Antibody Fv variants against the KH domain of ribosomal protein uS3

The target was the KH type-2 domain of small ribosomal subunit protein uS3 from Synechococcus sp.

Target sequence: IRKFIHKKYGSAGISDVLIARKADQLEVELKTARPGVLVGRQGSGIEELRSGIQKTIGDSSRQVRINVVEVE

Starting Fv, with heavy (HC) and light (LC) chains each numbered sequentially: VH: QVQLVQSGAEVKKPGSSVKVSCKASGGTSRSDRAHWVRQAPGQGLEWMGGIVPYYGNADYNQRFKGRVTITADESTSTAYMELSSLRSEDTAVYYCARTLITLTTLRLDFYWGQGTLVTVSS VL: DIVMTQTPLSLSVTPGQPASISCRSSQSLFEENLAIDLHWYLQKPGQSPQLLIYFLSYRYSGVPDRFSGSGSGTDFTLKISRVEAEDVGVYYCMQSYERPRTFGQGTKLEIK

Here is the predicted structure of the unmutated complex.
């Protein structure tokens, strides 16, 4: 999952990726100093990320939630 | 659904300190960011600093020159702001807020506390 | 620090008429491929501020579509297509492009 996110958002300034697995959902946390970079990639780019995470874990039915944490 | 409740109003003397609390209820996320913003009577808003409560690291507006300390207690979902060496110009309403950015829905969740009046008078 | 300058500082509007509030930043908030870190708040009399518009043009949950935000570079505008009595209060722009985050001085909207 981390490799996929870094491939998709290469120069986006992501400092860390945290993943919390639960029975019915996956919560992904992207740490960045510049949340505008991630918000600016709206539309199909975000859906591709969500679908790619589901494909990577092999569970297209699992709900994926992606949050941004602004860090210094 | 998230509600922020702040501690009550305080009257302080110059040179003392004040610590304002902000308790969140209603299902916070570990990705939430808490902020402190103040408003002097009849004036505009001024950002003081913020913290991600789960990680505990804070950042500050340098205008306060180290007089502000922002902390959090994740076990009680409470953020704190302490302002030291109080001056009369620190008289203001102090607001907390929480934000969460969710990319999968392109949503910003944003909640404000009710405000806490701090009066600094000699 | 980025200085945010609002004009006008006070606005008196007949109900049903449009209103427009300008916000200018002391330096550009634009970067290629980034959302613009410019946000609008309303503080109704006696209340905490509430978010209206975030990242230039996204309406916050529950905000009517008569509110819209636009702009580029250093010049930003909040528009209200038809002012209603509930819109009374002070409007602030805020930038989160760099720290410290800074607000404009506010624009008081009144009904005449």
């Amino acid at each position: 999952i981390r490799k996929f996110i870094h491939k998709k958002y290469g120069s986006a300034g992501i400092s860390d990726v945290l993943i919390a697995r639960k029975a019915d959902q996956l919560e992904v946390e992207l740490k960045t100093a510049r949340p505008g970079v991630l918000v600016g990639r709206q539309g199909s780019g975000i859906e591709e990320l969500r679908s790619g995470i589901q494909k990577t874990i092999g569970d297209s039915s699992r709900q994926v939630r992606i949050n941004v944490v602004e860090v210094e | 659904q998230v509600q922020l409740v702040q501690s009550g109003a305080e009257v302080k003397k110059p040179g003392s300190s004040v610590k304002v609390s902000c308790k969140a209820s209603g299902g916070t996320s570990r990705s939430d960011r808490a902020h402190w913003v103040r408003q002097a009577p009849g004036q505009g808003l001024e950002w003081m600093g913020g913290i991600v409560p789960y990680y505990g690291n804070a950042d500050y507006n340098q205008r306060f020159k180290g007089r502000v300390t922002i902390t959090a207690d994740e076990s009680t979902s409470t953020a704190y702001m302490e302002l030291s060496s109080l001056r009369s110009e620190d008289t203001a309403v102090y607001y907390c807020a929480r934000t969460l950015i969710t990319l999968t829905t392109l949503r910003l969740d944003f909640y404000w506390g009710q405000g806490t009046l701090v009066t600094v008078s000699s | 620090d980025i200085v945010m300058t609002q004009t006008p500082l006070s606005l008196s509007v007949t109900p049903g008429q449009p209103a427009s509030i300008s916000c200018r930043s002391s330096q550009s908030l634009f970067e290629e491929n980034l959302a613009i870190d410019l946000h609008w708040y309303l503080q109704k009399p006696g209340q905490s501020p509430q978010l209206l518009i975030y990242f230039l043009s996204y309406r916050y949950s529950g905000v009517p579509d008569r509110f819209s935000g636009s702009g580029s570079g250093t010049d930003f505008t909040l528009k209200i297509s038809r002012v209603e009595a509930e819109d009374v209060g002070v409007y602030y722009c805020m930038q989160s492009y760099e720290r410290p985050r800074t607000f404009g001085q506010g624009t008081k909207l009144e009904i005449k």

All structures and binding outcomes here were predicted by computation, and none was measured.

Step 1. LC R99L was predicted to destabilize the complex. In the starting design, this CDR-L3 arginine formed a salt bridge with target E70, which an uncharged leucine cannot make. The variant could not be placed reliably on the target, so the lost charge pair was a likely cause, though an inferred one. The starting design remained the running best.

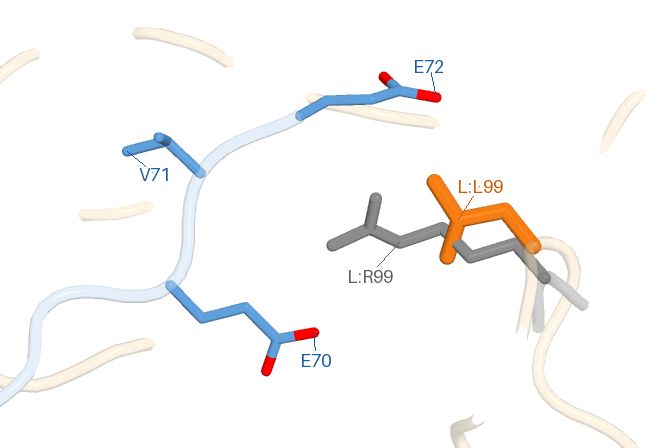
LC R99L near target E70, V71 and E72, with the old side chain in gray, the new one in orange and target residues in blue. Only one of the repeated predictions is pictured each time, with dashes for its possible hydrogen bonds; only those that persist from model to model count as bonds in the text.

Step 2. HC V52T+L100N was expected to be a weaker binder. HC V52 in CDR-H2 had rested against target V69, and HC L100 in CDR-H3 against target N67. Both changes made a nonpolar side chain polar, which may have compromised that packing. The modelled pose was too uncertain to show new contacts, and neither change could be blamed alone. Both were dropped.

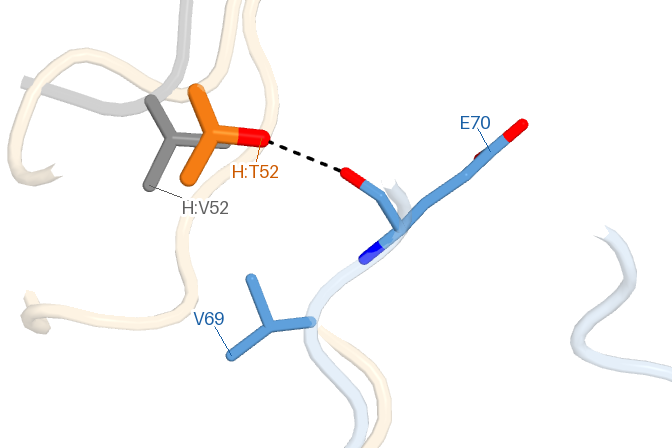
HC V52T with target V69 and E70.

Step 3. LC L34A was predicted to bind much more tightly and became the running best. The CDR-L1 leucine had lain against target G36 and V37. Alanine kept the V37 contact and formed a backbone hydrogen bond to target R41, while LC F30 also gained packing against R41. The smaller side chain probably let the loop settle closer to the target. Elsewhere, HC I101 reached target P35 and HC L106 traded target Q42 for G43, while HC Y55 left target L18 and LC Y58 lost its hydrogen bond to target Q42.

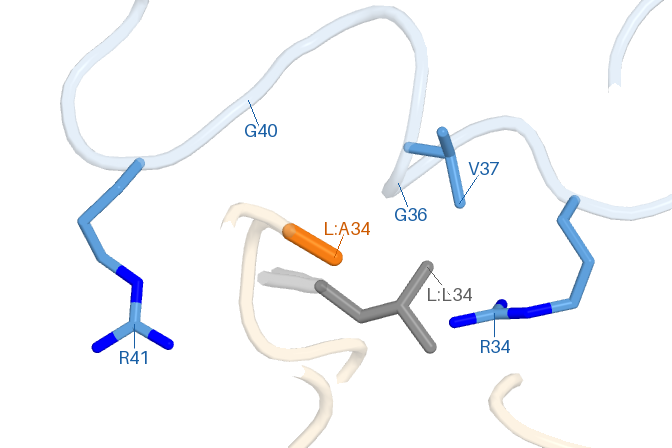
LC L34A with target R34, G36, V37, G40 and R41.

Step 4. The predicted effect of LC A35F was strongly negative. This CDR-L1 alanine had packed against target G36 and V39 and shared a backbone hydrogen bond with G36. Such a close approach of two main chains probably left no room for a phenyl ring, although no dependable pose was available to confirm a clash. Alanine was retained.

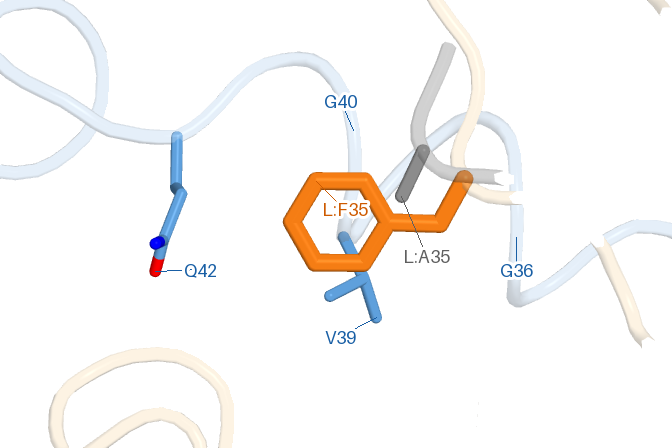
LC A35F with target G36, V39, G40 and Q42.

Step 5. HC T102N was inferior by the score and was set aside. The CDR-H3 threonine had hydrogen-bonded to target N67, whereas asparagine only grazed I66 and N67. HC T104 also lost its packing against target R65 and I66, as did LC F30 against target R41. Asparagine can form hydrogen bonds too, but its geometry apparently suited this strand less well.

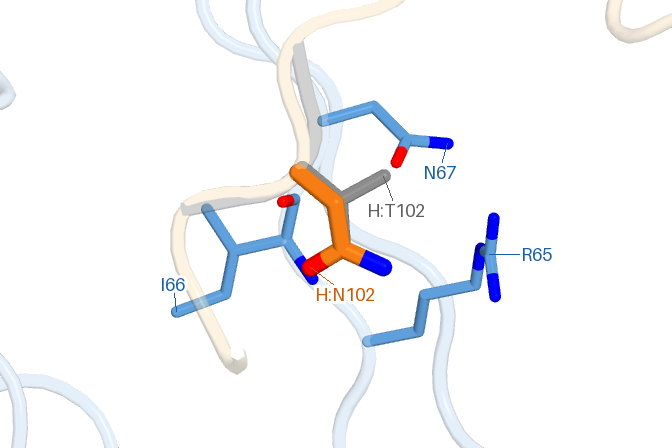
HC T102N with target R65, I66 and N67.

Step 6. With LC R101P, the Fv was predicted to bind more weakly. The CDR-L3 arginine had formed a salt bridge with target E70, and proline made no lasting contact. Several HC contacts also rearranged. Together with step 1, this suggested that E70 favored having both arginines nearby, though proline may also have distorted the loop. The arginine stayed.

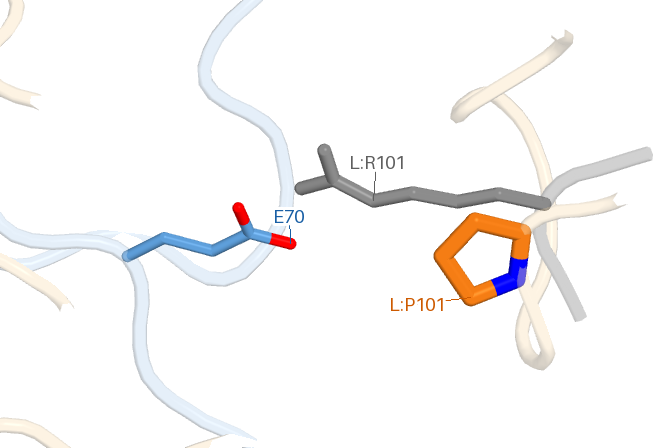
LC R101P with target E70.

Step 7. HC T105P was predicted to stabilize the complex and was carried forward. Neither residue at this CDR-H3 position made steady contact with the target. Nearby, HC T104 gained a hydrogen bond to the backbone of target V64, and HC L106 gained packing against target V39. Hydrogen bonds from HC T102 to target N67 and HC T104 to target R50 were lost, along with the contact between HC L103 and target L38. Because proline restricts the backbone, the benefit plausibly came from loop shape.

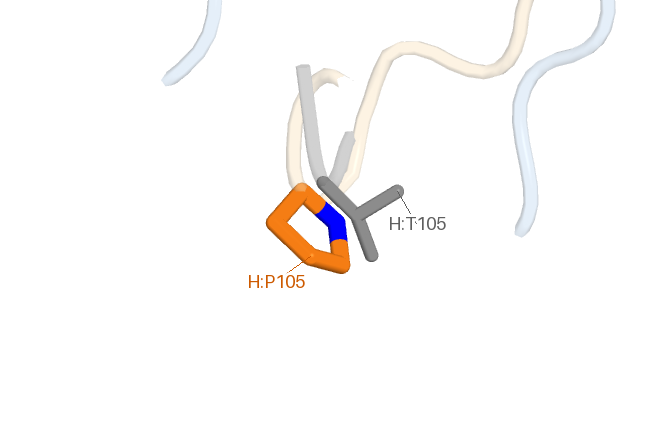
HC T105P, with no target residue near enough to be drawn.

Step 8. HC I101L + LC Y97L was superior by the score, and both changes entered the running best. In CDR-H3, leucine preserved isoleucine's packing and backbone hydrogen bond with target V68 but no longer touched P35. In CDR-L3, tyrosine had leaned on target R34, while leucine found no regular partner. These contacts did not explain the gain, and neither change could be credited separately.

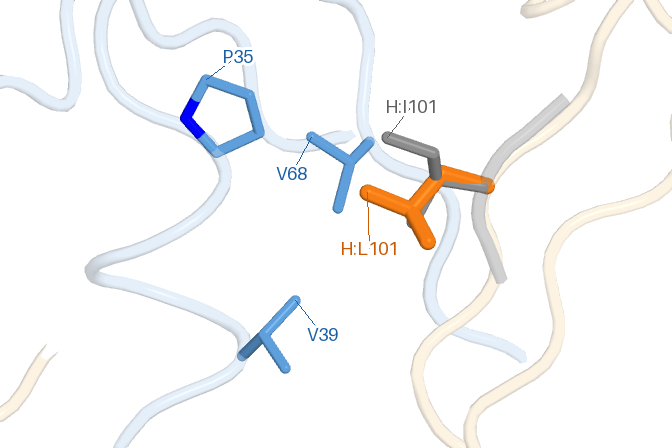
HC I101L with target P35, V39 and V68.

Step 9. HC R33K+L101D was expected to be a far weaker binder and was rejected. HC R33 in CDR-H1 had hydrogen-bonded to the backbone of target E70, and HC L101 had packed against target V68. The variant gave no trustworthy pose. Burying aspartate beside a valine would be costly, and the shorter lysine might have missed the hydrogen bond, so either change could have contributed.

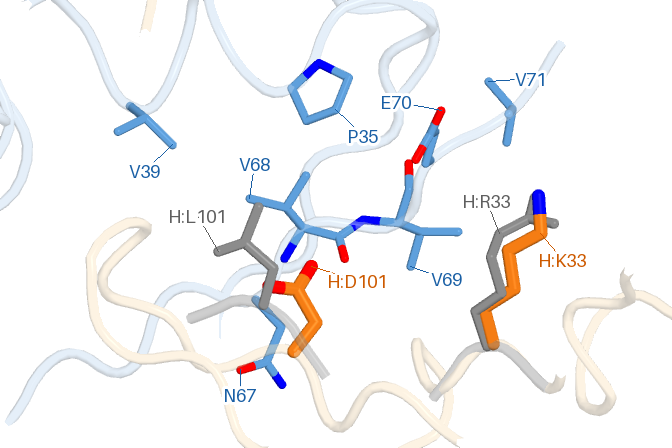
HC R33K+L101D laid onto the earlier design's pose, with target P35, V39 and N67 through V71.

Step 10. For HC S29T+T104D, the predicted effect was negative. HC S29 in CDR-H1 had brushed target N67, a contact threonine did not maintain. HC T104 had packed against target R50 and I66 and hydrogen-bonded to the backbone of V64 and I66. Aspartate kept only the R50 packing and added a salt bridge there, which seemingly did not repay the lost strand contacts. LC E31 and A34 also lost their backbone hydrogen bonds to target R41. The pair was not kept.

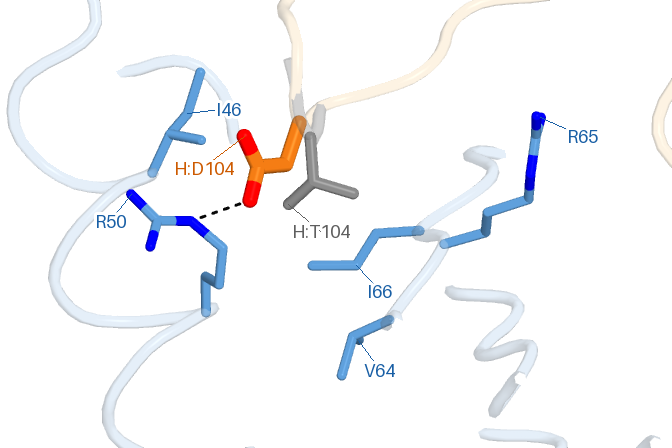
HC T104D with target I46, R50, V64, R65 and I66.

Step 11. HC L101Y was predicted to destabilize the complex severely, so leucine stayed. Tyrosine retained the packing and backbone hydrogen bond with target V68 and also reached P35. Some contacts appeared elsewhere, including LC F55 with target P35 and G36, but HC S31 and L100 both lost target N67, and HC L103 exchanged target V39 for L38. The bulky ring may have pushed CDR-H3 out of its fit along the strand.

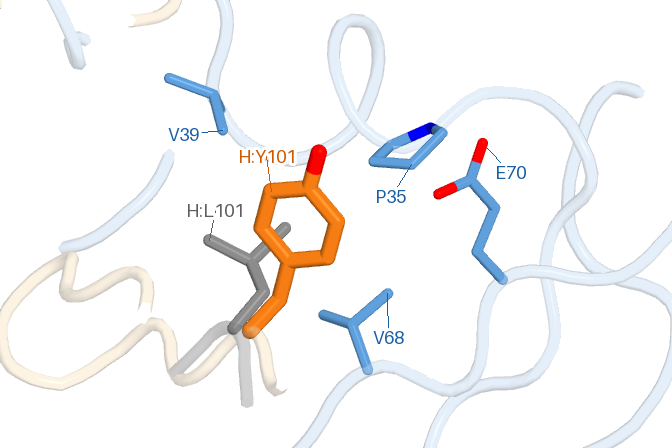
HC L101Y with target P35, V39, V68 and E70.

Step 12. HC L103I was predicted to bind more weakly and was discarded. The CDR-H3 leucine had nestled among target V39, I46, I66 and V68, with a backbone hydrogen bond to I66. Isoleucine kept all of this except V39. HC T102 regained its hydrogen bond to target N67, but LC F30, E31 and A34 lost contacts with target R41. Branching nearer the backbone appeared to fit this hydrophobic pocket less well.

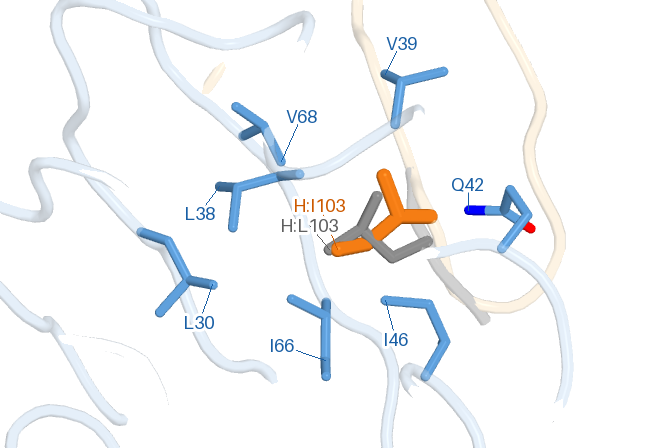
HC L103I with target L30, L38, V39, Q42, I46, I66 and V68.

Step 13. HC S29T alone was about level by the score, and the running best was unchanged. The marginal contact with target N67 disappeared, as did HC L103's contact with target V39 and the hydrogen bonds from LC E31 and A34 to target R41. Those losses evidently cost little here, making them doubtful explanations for steps 10 and 12. The result also pointed to HC T104D as the harmful change in step 10.

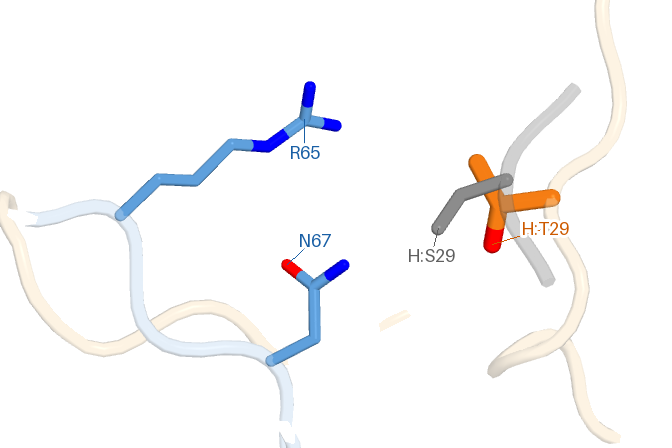
HC S29T with target R65 and N67.

Step 14. HC L100V+L101I was inferior by the score and was not adopted. The shorter valine lost leucine's packing against target N67, and HC S31 lost N67 as well. Isoleucine kept the interactions with target V68 and restored the P35 contact. Poorer packing around N67 was a plausible cause, but the two changes were not separated.

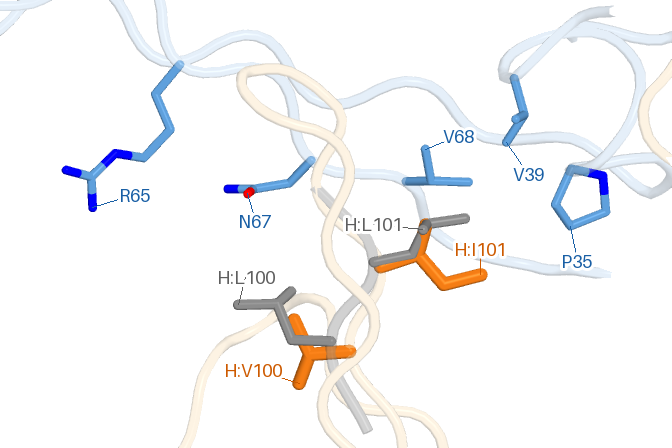
HC L100V+L101I with target P35, V39, R65, N67 and V68.

Step 15. HC S29I was expected to be a much weaker binder, and serine was retained. Isoleucine gave up the faint contact with target N67, but so had the tolerated threonine. This time HC S31 also lost its packing against N67, and LC Y58 against target Q42, among other shifts. The larger, nonpolar side chain may have disturbed CDR-H1, though its own contacts did not explain so large an effect.

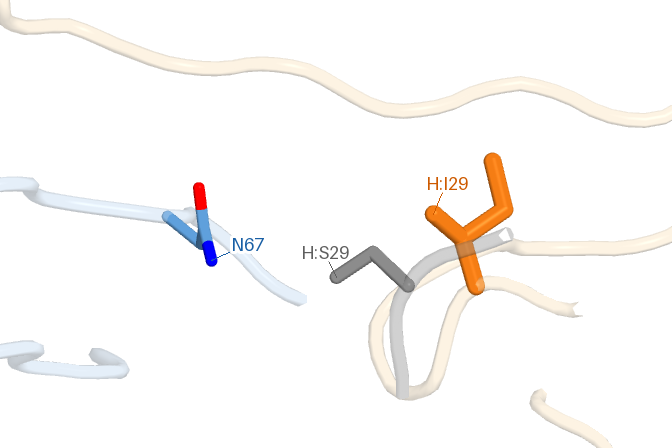
HC S29I with target N67.

The best design overall came from step 8. It carried HC I101L+T105P and LC L34A+Y97L and was predicted to bind much more tightly than the start, with moderate confidence in the modelled interface.

Final Fv: VH: QVQLVQSGAEVKKPGSSVKVSCKASGGTSRSDRAHWVRQAPGQGLEWMGGIVPYYGNADYNQRFKGRVTITADESTSTAYMELSSLRSEDTAVYYCARTLLTLTPLRLDFYWGQGTLVTVSS VL: DIVMTQTPLSLSVTPGQPASISCRSSQSLFEENAAIDLHWYLQKPGQSPQLLIYFLSYRYSGVPDRFSGSGSGTDFTLKISRVEAEDVGVYYCMQSLERPRTFGQGTKLEIK

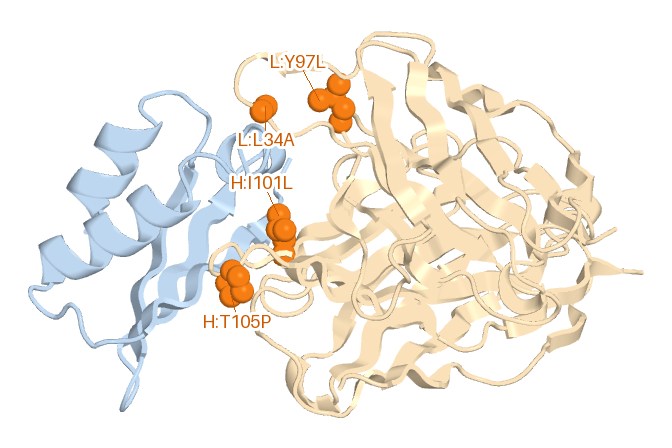
The whole final complex, with the target in pale blue, the binder in pale orange and side chains that differ from the start as orange spheres.

The predictions favored a CDR-H3 running along the target's V64–V68 strand. Leucines at HC 101 and 103 combined backbone hydrogen bonds with hydrophobic packing, HC L100 covered target N67, and HC T104 hydrogen-bonded to the strand's backbone. Threonine was preferred to asparagine at HC 102, and proline at HC 105 probably shaped the loop. Beside target G36–V39, small side chains were favored, with alanine at LC 34 and 35. Target E70 was best served by arginines at LC 99 and 101. Paired changes gave less direct support for keeping HC R33, V52 and L100.

The predictions argued against aromatic bulk at LC 35 or HC 101, isoleucine at HC 29 or 103, removing either LC arginine from target E70, and trading the strand contacts of HC T104 for a salt bridge.